# A nanobody against a phage protein: substitutions at the interface

The starting design is a nanobody that lies against several helices and a connecting loop of its target, a phage protein, using all three CDRs and part of its framework. All structures and binding changes described here are predictions of a computational model, not experimental observations. Residues are numbered sequentially along each chain, not by an antibody scheme.

Target (possibly one domain of the protein): MSDQKIDYFDGIRDHFSQLDTQIIEVPEWGLVGDKAIYCKPFNMLEKQKIFKGATNTDLIVLIDVIIEKALTKDGDKMFNATHILAFKTKADTNVIADVATKIMGTGNKDIEDNKKN

Starting design: QVQLVESGGGSAQPGGSLRLSCAVSGSSSPPLIMGWFRQAPGKQRELVARIIPKLGYENYADSVKGRFTISRDNGWNTVYLQSNSLKPEDSAVYYCNVLGQGRPGSPLEEYWGQGTQVTVSS

Structure prediction before any mutation:
Amino acid sequence: MSDQKIDYFDGIRDHFSQLDTQIIEVPEWGLVGDKAIYCKPFNMLEKQKIFKGATNTDLIVLIDVIIEKALTKDGDKMFNATHILAFKTKADTNVIADVATKIMGTGNKDIEDNKKN
Amino acid sequence: QVQLVESGGGSAQPGGSLRLSCAVSGSSSPPLIMGWFRQAPGKQRELVARIIPKLGYENYADSVKGRFTISRDNGWNTVYLQSNSLKPEDSAVYYCNVLGQGRPGSPLEEYWGQGTQVTVSS
């Protein structure tokens, strides 16, 4: 096969696909082992959807992070928008905060780069 | 832009104490999430302590529970880490971190300080 065309986007896709998938166990919710939360690094669309319109007082961001990012082992979304009211009223706020902050802490952030400074 | 400047690092003996401070500027209101991380040479960055002010939520790494306390001033301009009963394993560069919005209309983003060194003699 003599393919002279290079898809310069291949390297971009390969780099992103090699970033680690995080596994988050939440015993309080029975989400352990194969039922654990699987989480991939944020992409730009996800960051915009969750954070662009949010303010310093929008605690709903914690729930939005979980709904957008939590996957099953098979890659399916674990939760959806119909769960928002249940998260607000039926879930332990501390567990929500623990899970959301673990999801937001994924990826290879280099503290010395101060990229958001 | 939100800017964070850590201070209070230095050397300590085992069993000693240090109080780290993080001055937060460029934010018109308290950030949504504030915290401390640390990184020792050759190791991954790890969470030390985190606070979500509007919830009264505090979280600590197991390795520092009972020894370290995160706090803030009433104006949310300063975040503290009171580090007691220090061990050689606590030696690392400590970084202040916030998830916050600097000005109305700006996106909610993560910001980091430059770091402050803590060294506990072995």

In CDR1, binder S29 and P30 hydrogen-bond to target N56, while binder L32 rests against target N56 and V61. CDR2 sets I52, K54 and L55 against a patch formed by target L59, L62 and T93. Beside them, binder Y57 hydrogen-bonds to target D98, and binder R50 to the backbone of target T101. CDR3 places L99 on target M104, Q101 beside target T55 and N56, and L108 on target F51, A54 and V61. At the edge, binder R45, E110 and W112 meet target K109 and I111.

Each variant is made from the working design, the best so far, and compared with it. Substitutions always refer to the binder.

## CDR1 and CDR2 around target N56 and L59

With L55F in CDR2, computed binding goes down. The leucine sits against target L59 and T93, whereas the phenylalanine variant cannot be placed reliably on the target. A rigid aromatic ring may be too bulky for this spot. The starting design remains the working design.

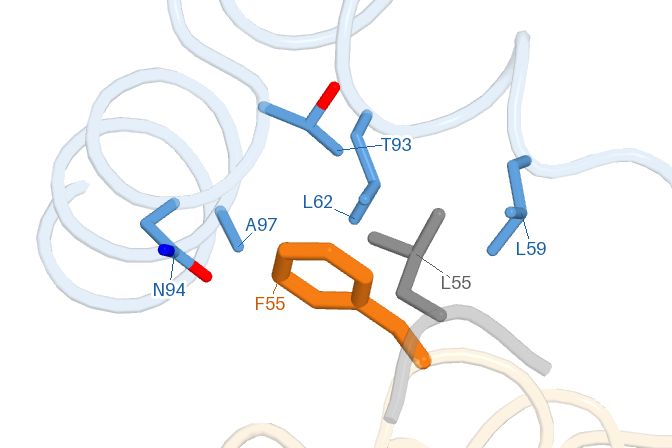
L55F near target L59, L62, T93, N94 and A97, with the old side chain in gray, the new one in orange and target residues in blue. In every panel, a dashed line is a polar contact in that particular model; the description keeps to bonds found in a majority of the models.

The neighbouring substitution K54E makes computed binding go up. The lysine touches target L59; the glutamate keeps that contact and also reaches target T57. No salt bridge appears, so the benefit may come from a closer fit to the loop, or from removing a positive charge near acidic target D58. K54E is carried forward.

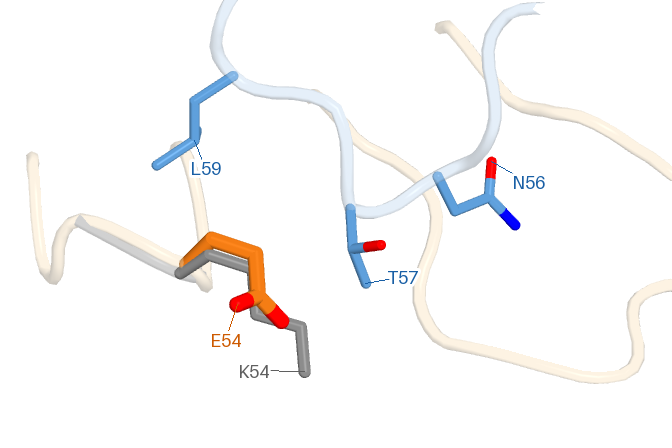
K54E with target N56, T57 and L59.

When S29Y and I33V are combined in CDR1, computed binding goes down sharply. Binder S29 forms side-chain and backbone hydrogen bonds with target N56, which the tyrosine only grazes. The shorter valine gives up the isoleucine's contact with target M104. CDR3 also rearranges: binder G100 and G102 gain backbone hydrogen bonds to target N56, while binder Q101 loses its hold on target T55 and N56. Either substitution could be responsible, and neither is kept.

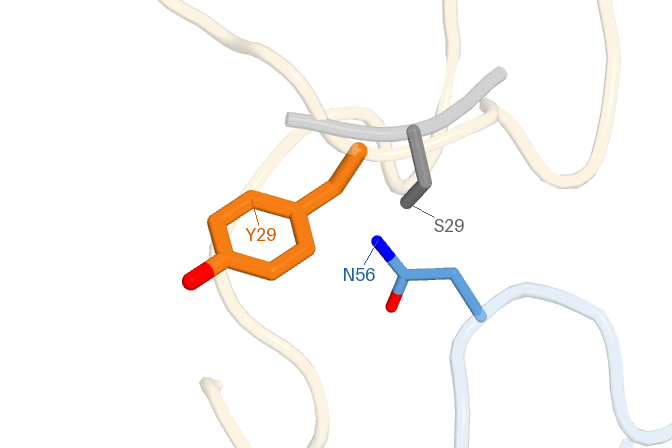
S29Y beside target N56, with the old binder laid onto the new pose.

I52R, in CDR2, sends computed binding far down. The isoleucine makes a hydrophobic contact with target L62, and with arginine the model finds no dependable arrangement of the complex. Burying a long, charged side chain against a leucine is probably costly, so the isoleucine stays.

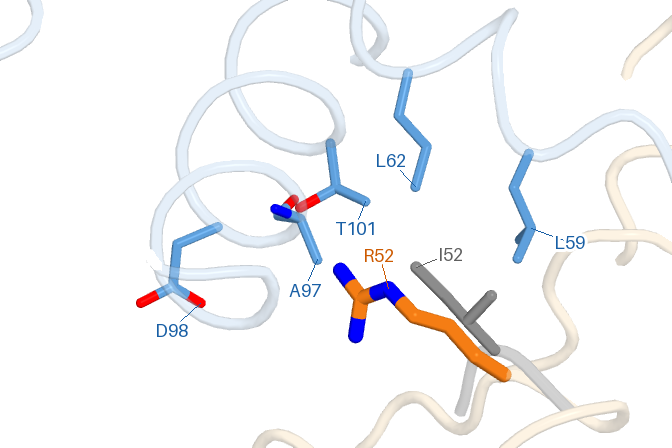
I52R among target L59, L62, A97, D98 and T101, with the variant laid onto the earlier design's pose.

For L32P in CDR1 together with Y57K in CDR2, computed binding goes down steeply. Binder L32 lies against target N56 and V61, and binder Y57 covers target A97 and D98 while hydrogen-bonding to the latter. The variant's position is too uncertain to show what replaces these contacts. Proline restricts the backbone and lysine lacks tyrosine's flat ring, so both are plausible causes. The pair is set aside.

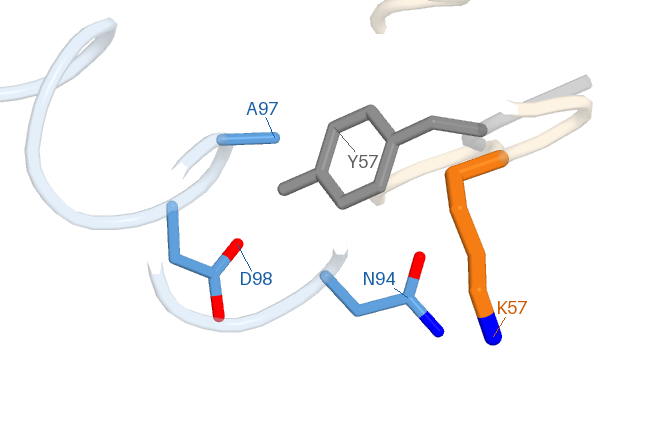
Y57K near target N94, A97 and D98, with the variant laid onto the earlier design's pose.

## CDR2 along the helix carrying target T93 and D98

Under N59D, computed binding goes down. This CDR2 asparagine only brushes target D98, and the aspartate puts a second negative charge close to it. The binder shifts, and its I33 loses contact with target M104. Repulsion between the carboxylates is the likely cause, and the asparagine is retained.

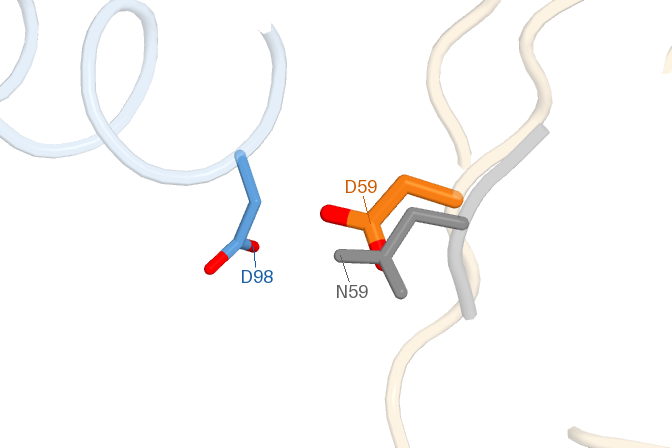
N59D beside target D98.

L55M leaves computed binding essentially unchanged. Methionine preserves the leucine's contacts with target L59 and T93 and extends to target A97. The site appears to accept a flexible hydrophobic chain more readily than a ring, but the added reach brings no clear benefit. The working design keeps its leucine.

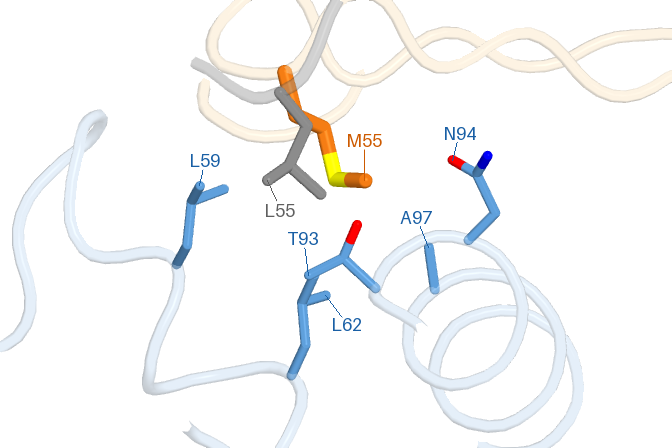
L55M with target L59, L62, T93, N94 and A97.

## The loops flanking target F51 to L62

Pairing L55E in CDR2 with L108F in CDR3 drives computed binding down by a wide margin. Binder L108 lies against target F51, A54 and V61 and shares a backbone hydrogen bond with F51. The variant has no well-defined placement. A carboxylate seems ill suited to the leucine's place beside target L59 and T93, but its effect cannot be separated from that of the phenylalanine. Neither is adopted.

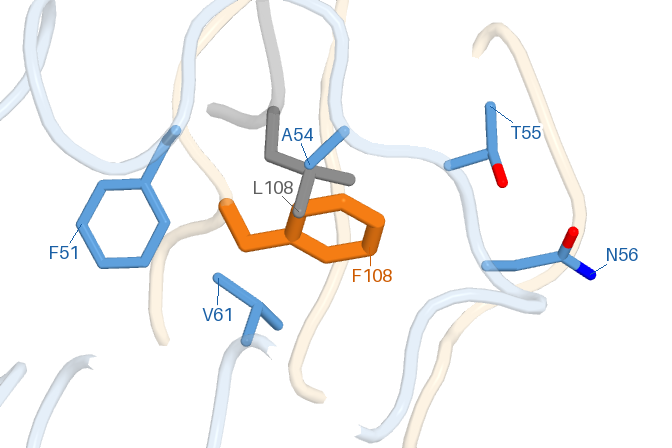
L108F with target F51, A54, T55, N56 and V61.

With Y57R and L108F, computed binding also goes down sharply. The arginine only skims target T93 and N94, giving up the tyrosine's contacts with target A97 and D98. The phenylalanine stays on target F51 and A54, but trades V61 for T55 and lacks the backbone hydrogen bond. The binder shifts: its R50 gains a salt bridge to target D98, its S29 loses the backbone hydrogen bond to target N56, and its I52 leaves target L62. Losing the tyrosine may unseat CDR2, although the pair does not prove it. The working design is unchanged.

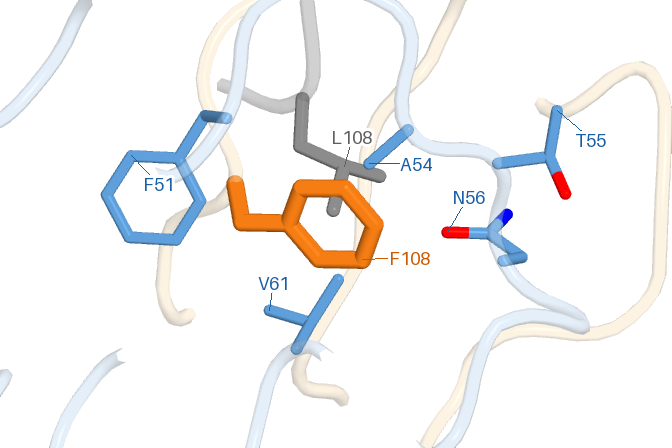
L108F, from the variant that also carries Y57R, with target F51, A54, T55, N56 and V61.

On its own, L32P takes computed binding far down. The leucine's contacts with target N56 and V61 give way to a complex that the model cannot settle. Proline has less reach and no backbone NH, and may distort CDR1. It could therefore account for the earlier drop with Y57K, leaving the lysine's own effect unknown. The proline is discarded.

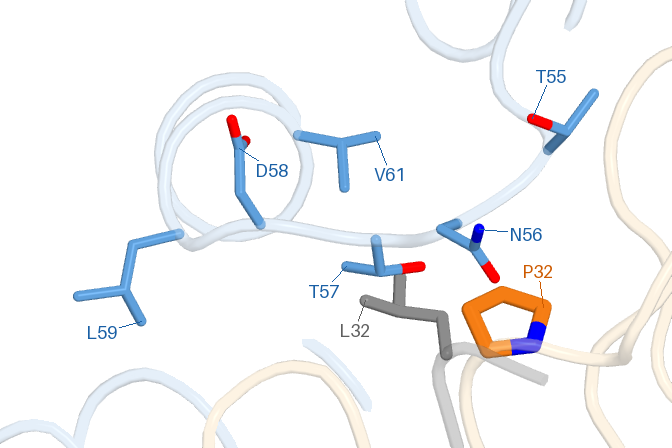
L32P with target T55, N56, T57, D58, L59 and V61.

Computed binding goes down with Q101K in CDR3. The lysine keeps the backbone hydrogen bond to target N56 but loses the glutamine's contact with target T55. Binder P107 newly touches target F51, evidently without compensating. The neutral amide seems to fit this loop better, and it is retained.

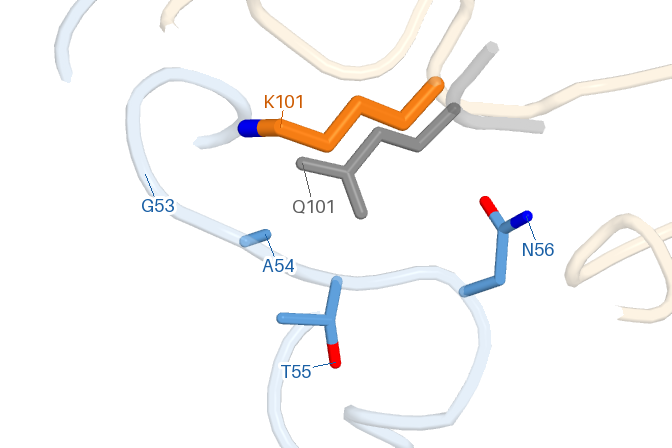
Q101K with target G53, A54, T55 and N56.

When L32F accompanies L108F, computed binding goes up. Binder F32 keeps the leucine's contacts with target N56 and V61, extends to target L59 and L62, and adds a backbone hydrogen bond to N56, although binder S29 loses its own. Binder F108 again lies on target F51, A54 and T55, giving up V61 and the backbone bond to F51. Fuller coverage of the hydrophobic patch plausibly explains the gain, though neither substitution is tested alone. The result also suggests that L108F was not the main problem in its earlier pairings. Both are carried forward.

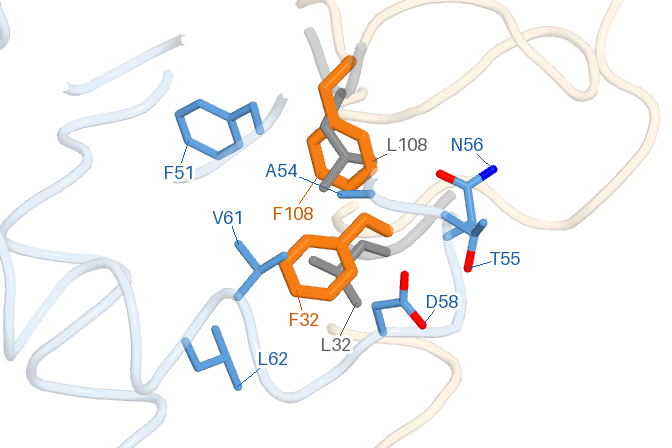
L32F and L108F with target F51, A54, T55, N56, D58, V61 and L62.

## CDR2, CDR3 and the rim of the interface

R50V with E54D, both in CDR2, brings computed binding down steeply. In the working design, binder R50 hydrogen-bonds to target T101 and T106, and binder E54 touches target T57 and L59. The variant yields no trustworthy placement. Valine cannot form the arginine's side-chain hydrogen bonds, and aspartate may be too short for the glutamate's contacts, but the cause is unresolved. Both are dropped.

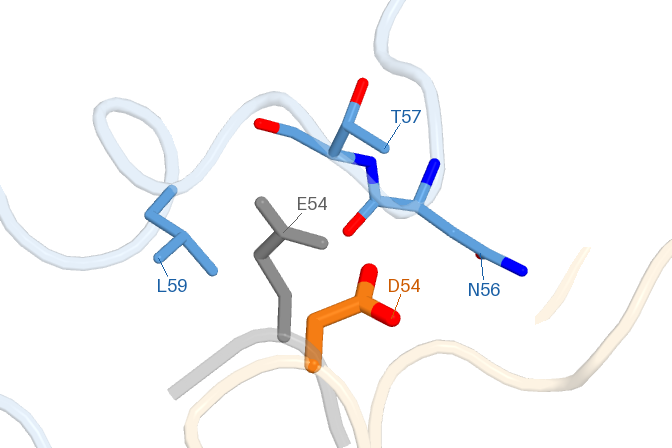
E54D with target N56, T57 and L59.

Combining L55F with G100K in CDR3, the next variant sees computed binding go far down. Binder L55 rests on target L59 and T93, while binder G100 lies just within reach of target N56. How the variant sits is uncertain. L55F was already unfavorable in the starting design, and replacing glycine may also strain CDR3. Neither is kept.

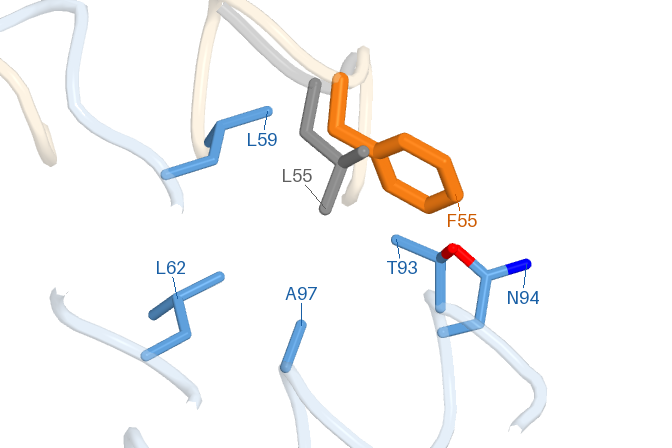
L55F near target L59, L62, T93, N94 and A97, with the variant laid onto the earlier design's pose.

After E109Q in CDR3, computed binding goes down sharply. The glutamate has no persistent contact with the target, yet the glutamine variant cannot be positioned with confidence. The contacts do not explain this result. The glutamate stays.

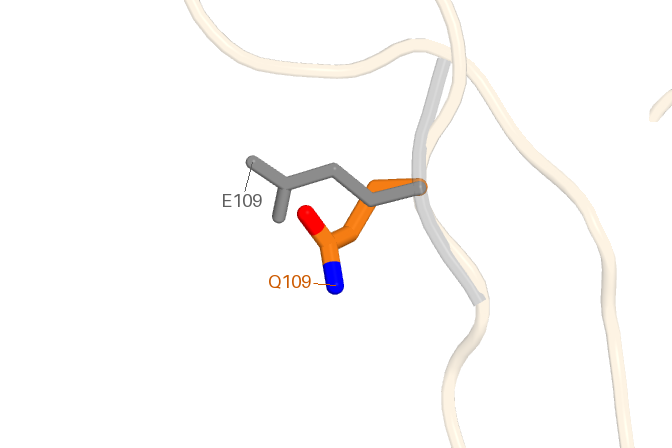
E109Q, with the variant laid onto the earlier design's pose and no target residue close enough to be drawn.

With R50A and N59H in CDR2, computed binding goes up. The alanine gives up the arginine's hydrogen bonds to target T101 and T106 and only grazes T101. Where the asparagine scarcely reached target D98, the histidine hydrogen-bonds to it and lies against target T101 and K102. Framework residue L47 of the binder gains contact with target G105, while binder F32 loses its backbone hydrogen bond to target N56. Removing the arginine may make room for the histidine, but their contributions are not separated. Both are carried forward.

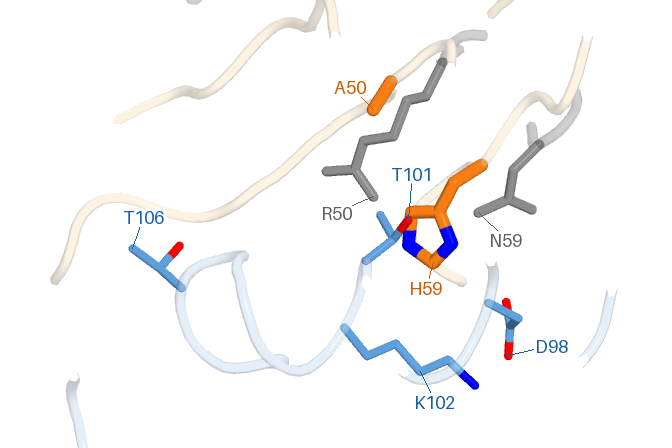
N59H and R50A with target D98, T101, K102 and T106.

## The complete interface

The best design overall carries L32F, R50A, K54E, N59H and L108F. Its computed binding is far above that of the starting design, and its interface is predicted with confidence.

Final design: QVQLVESGGGSAQPGGSLRLSCAVSGSSSPPFIMGWFRQAPGKQRELVAAIIPELGYEHYADSVKGRFTISRDNGWNTVYLQSNSLKPEDSAVYYCNVLGQGRPGSPFEEYWGQGTQVTVSS

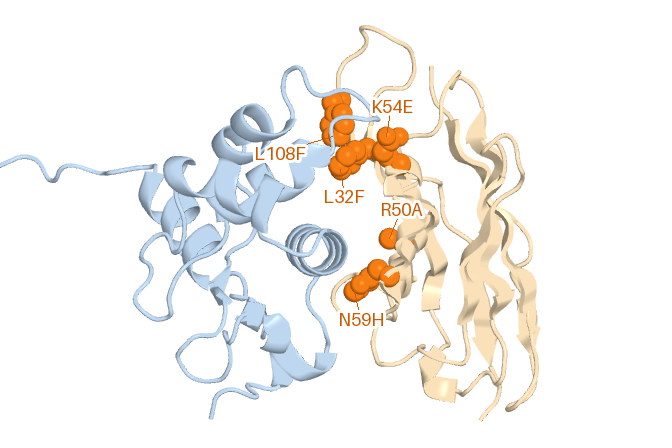
The whole final complex, with the target in pale blue, the binder in pale orange and side chains that differ from the start as orange spheres.

The predictions favor hydrophobic coverage of target L59, V61 and L62, supplied by binder F32, I52 and a leucine or methionine at position 55. Binder L99 and F108 cover target F51, while binder I33, F37 and L47 meet target M104 and G105.

Around this core, the favored contacts are polar. Target N56 takes hydrogen bonds from binder S29 and the backbones of binder P30 and Q101. Binder position 54 prefers glutamate to lysine beside target T57. Target D98 is well served by rings that can hydrogen-bond, binder Y57 and H59, with a small alanine at position 50 accompanying the histidine.

The predictions argue against proline at binder position 32, arginine at 52, phenylalanine at 55, aspartate at 59, lysine at 101 and glutamine at 109. Evidence against changing binder S29, I33, Y57 or G100, or placing glutamate at 55, is weaker because it comes only from paired substitutions. Overall, the model favors filling the hydrophobic patch without burying a charge, while keeping hydrogen-bond partners for target N56 and D98.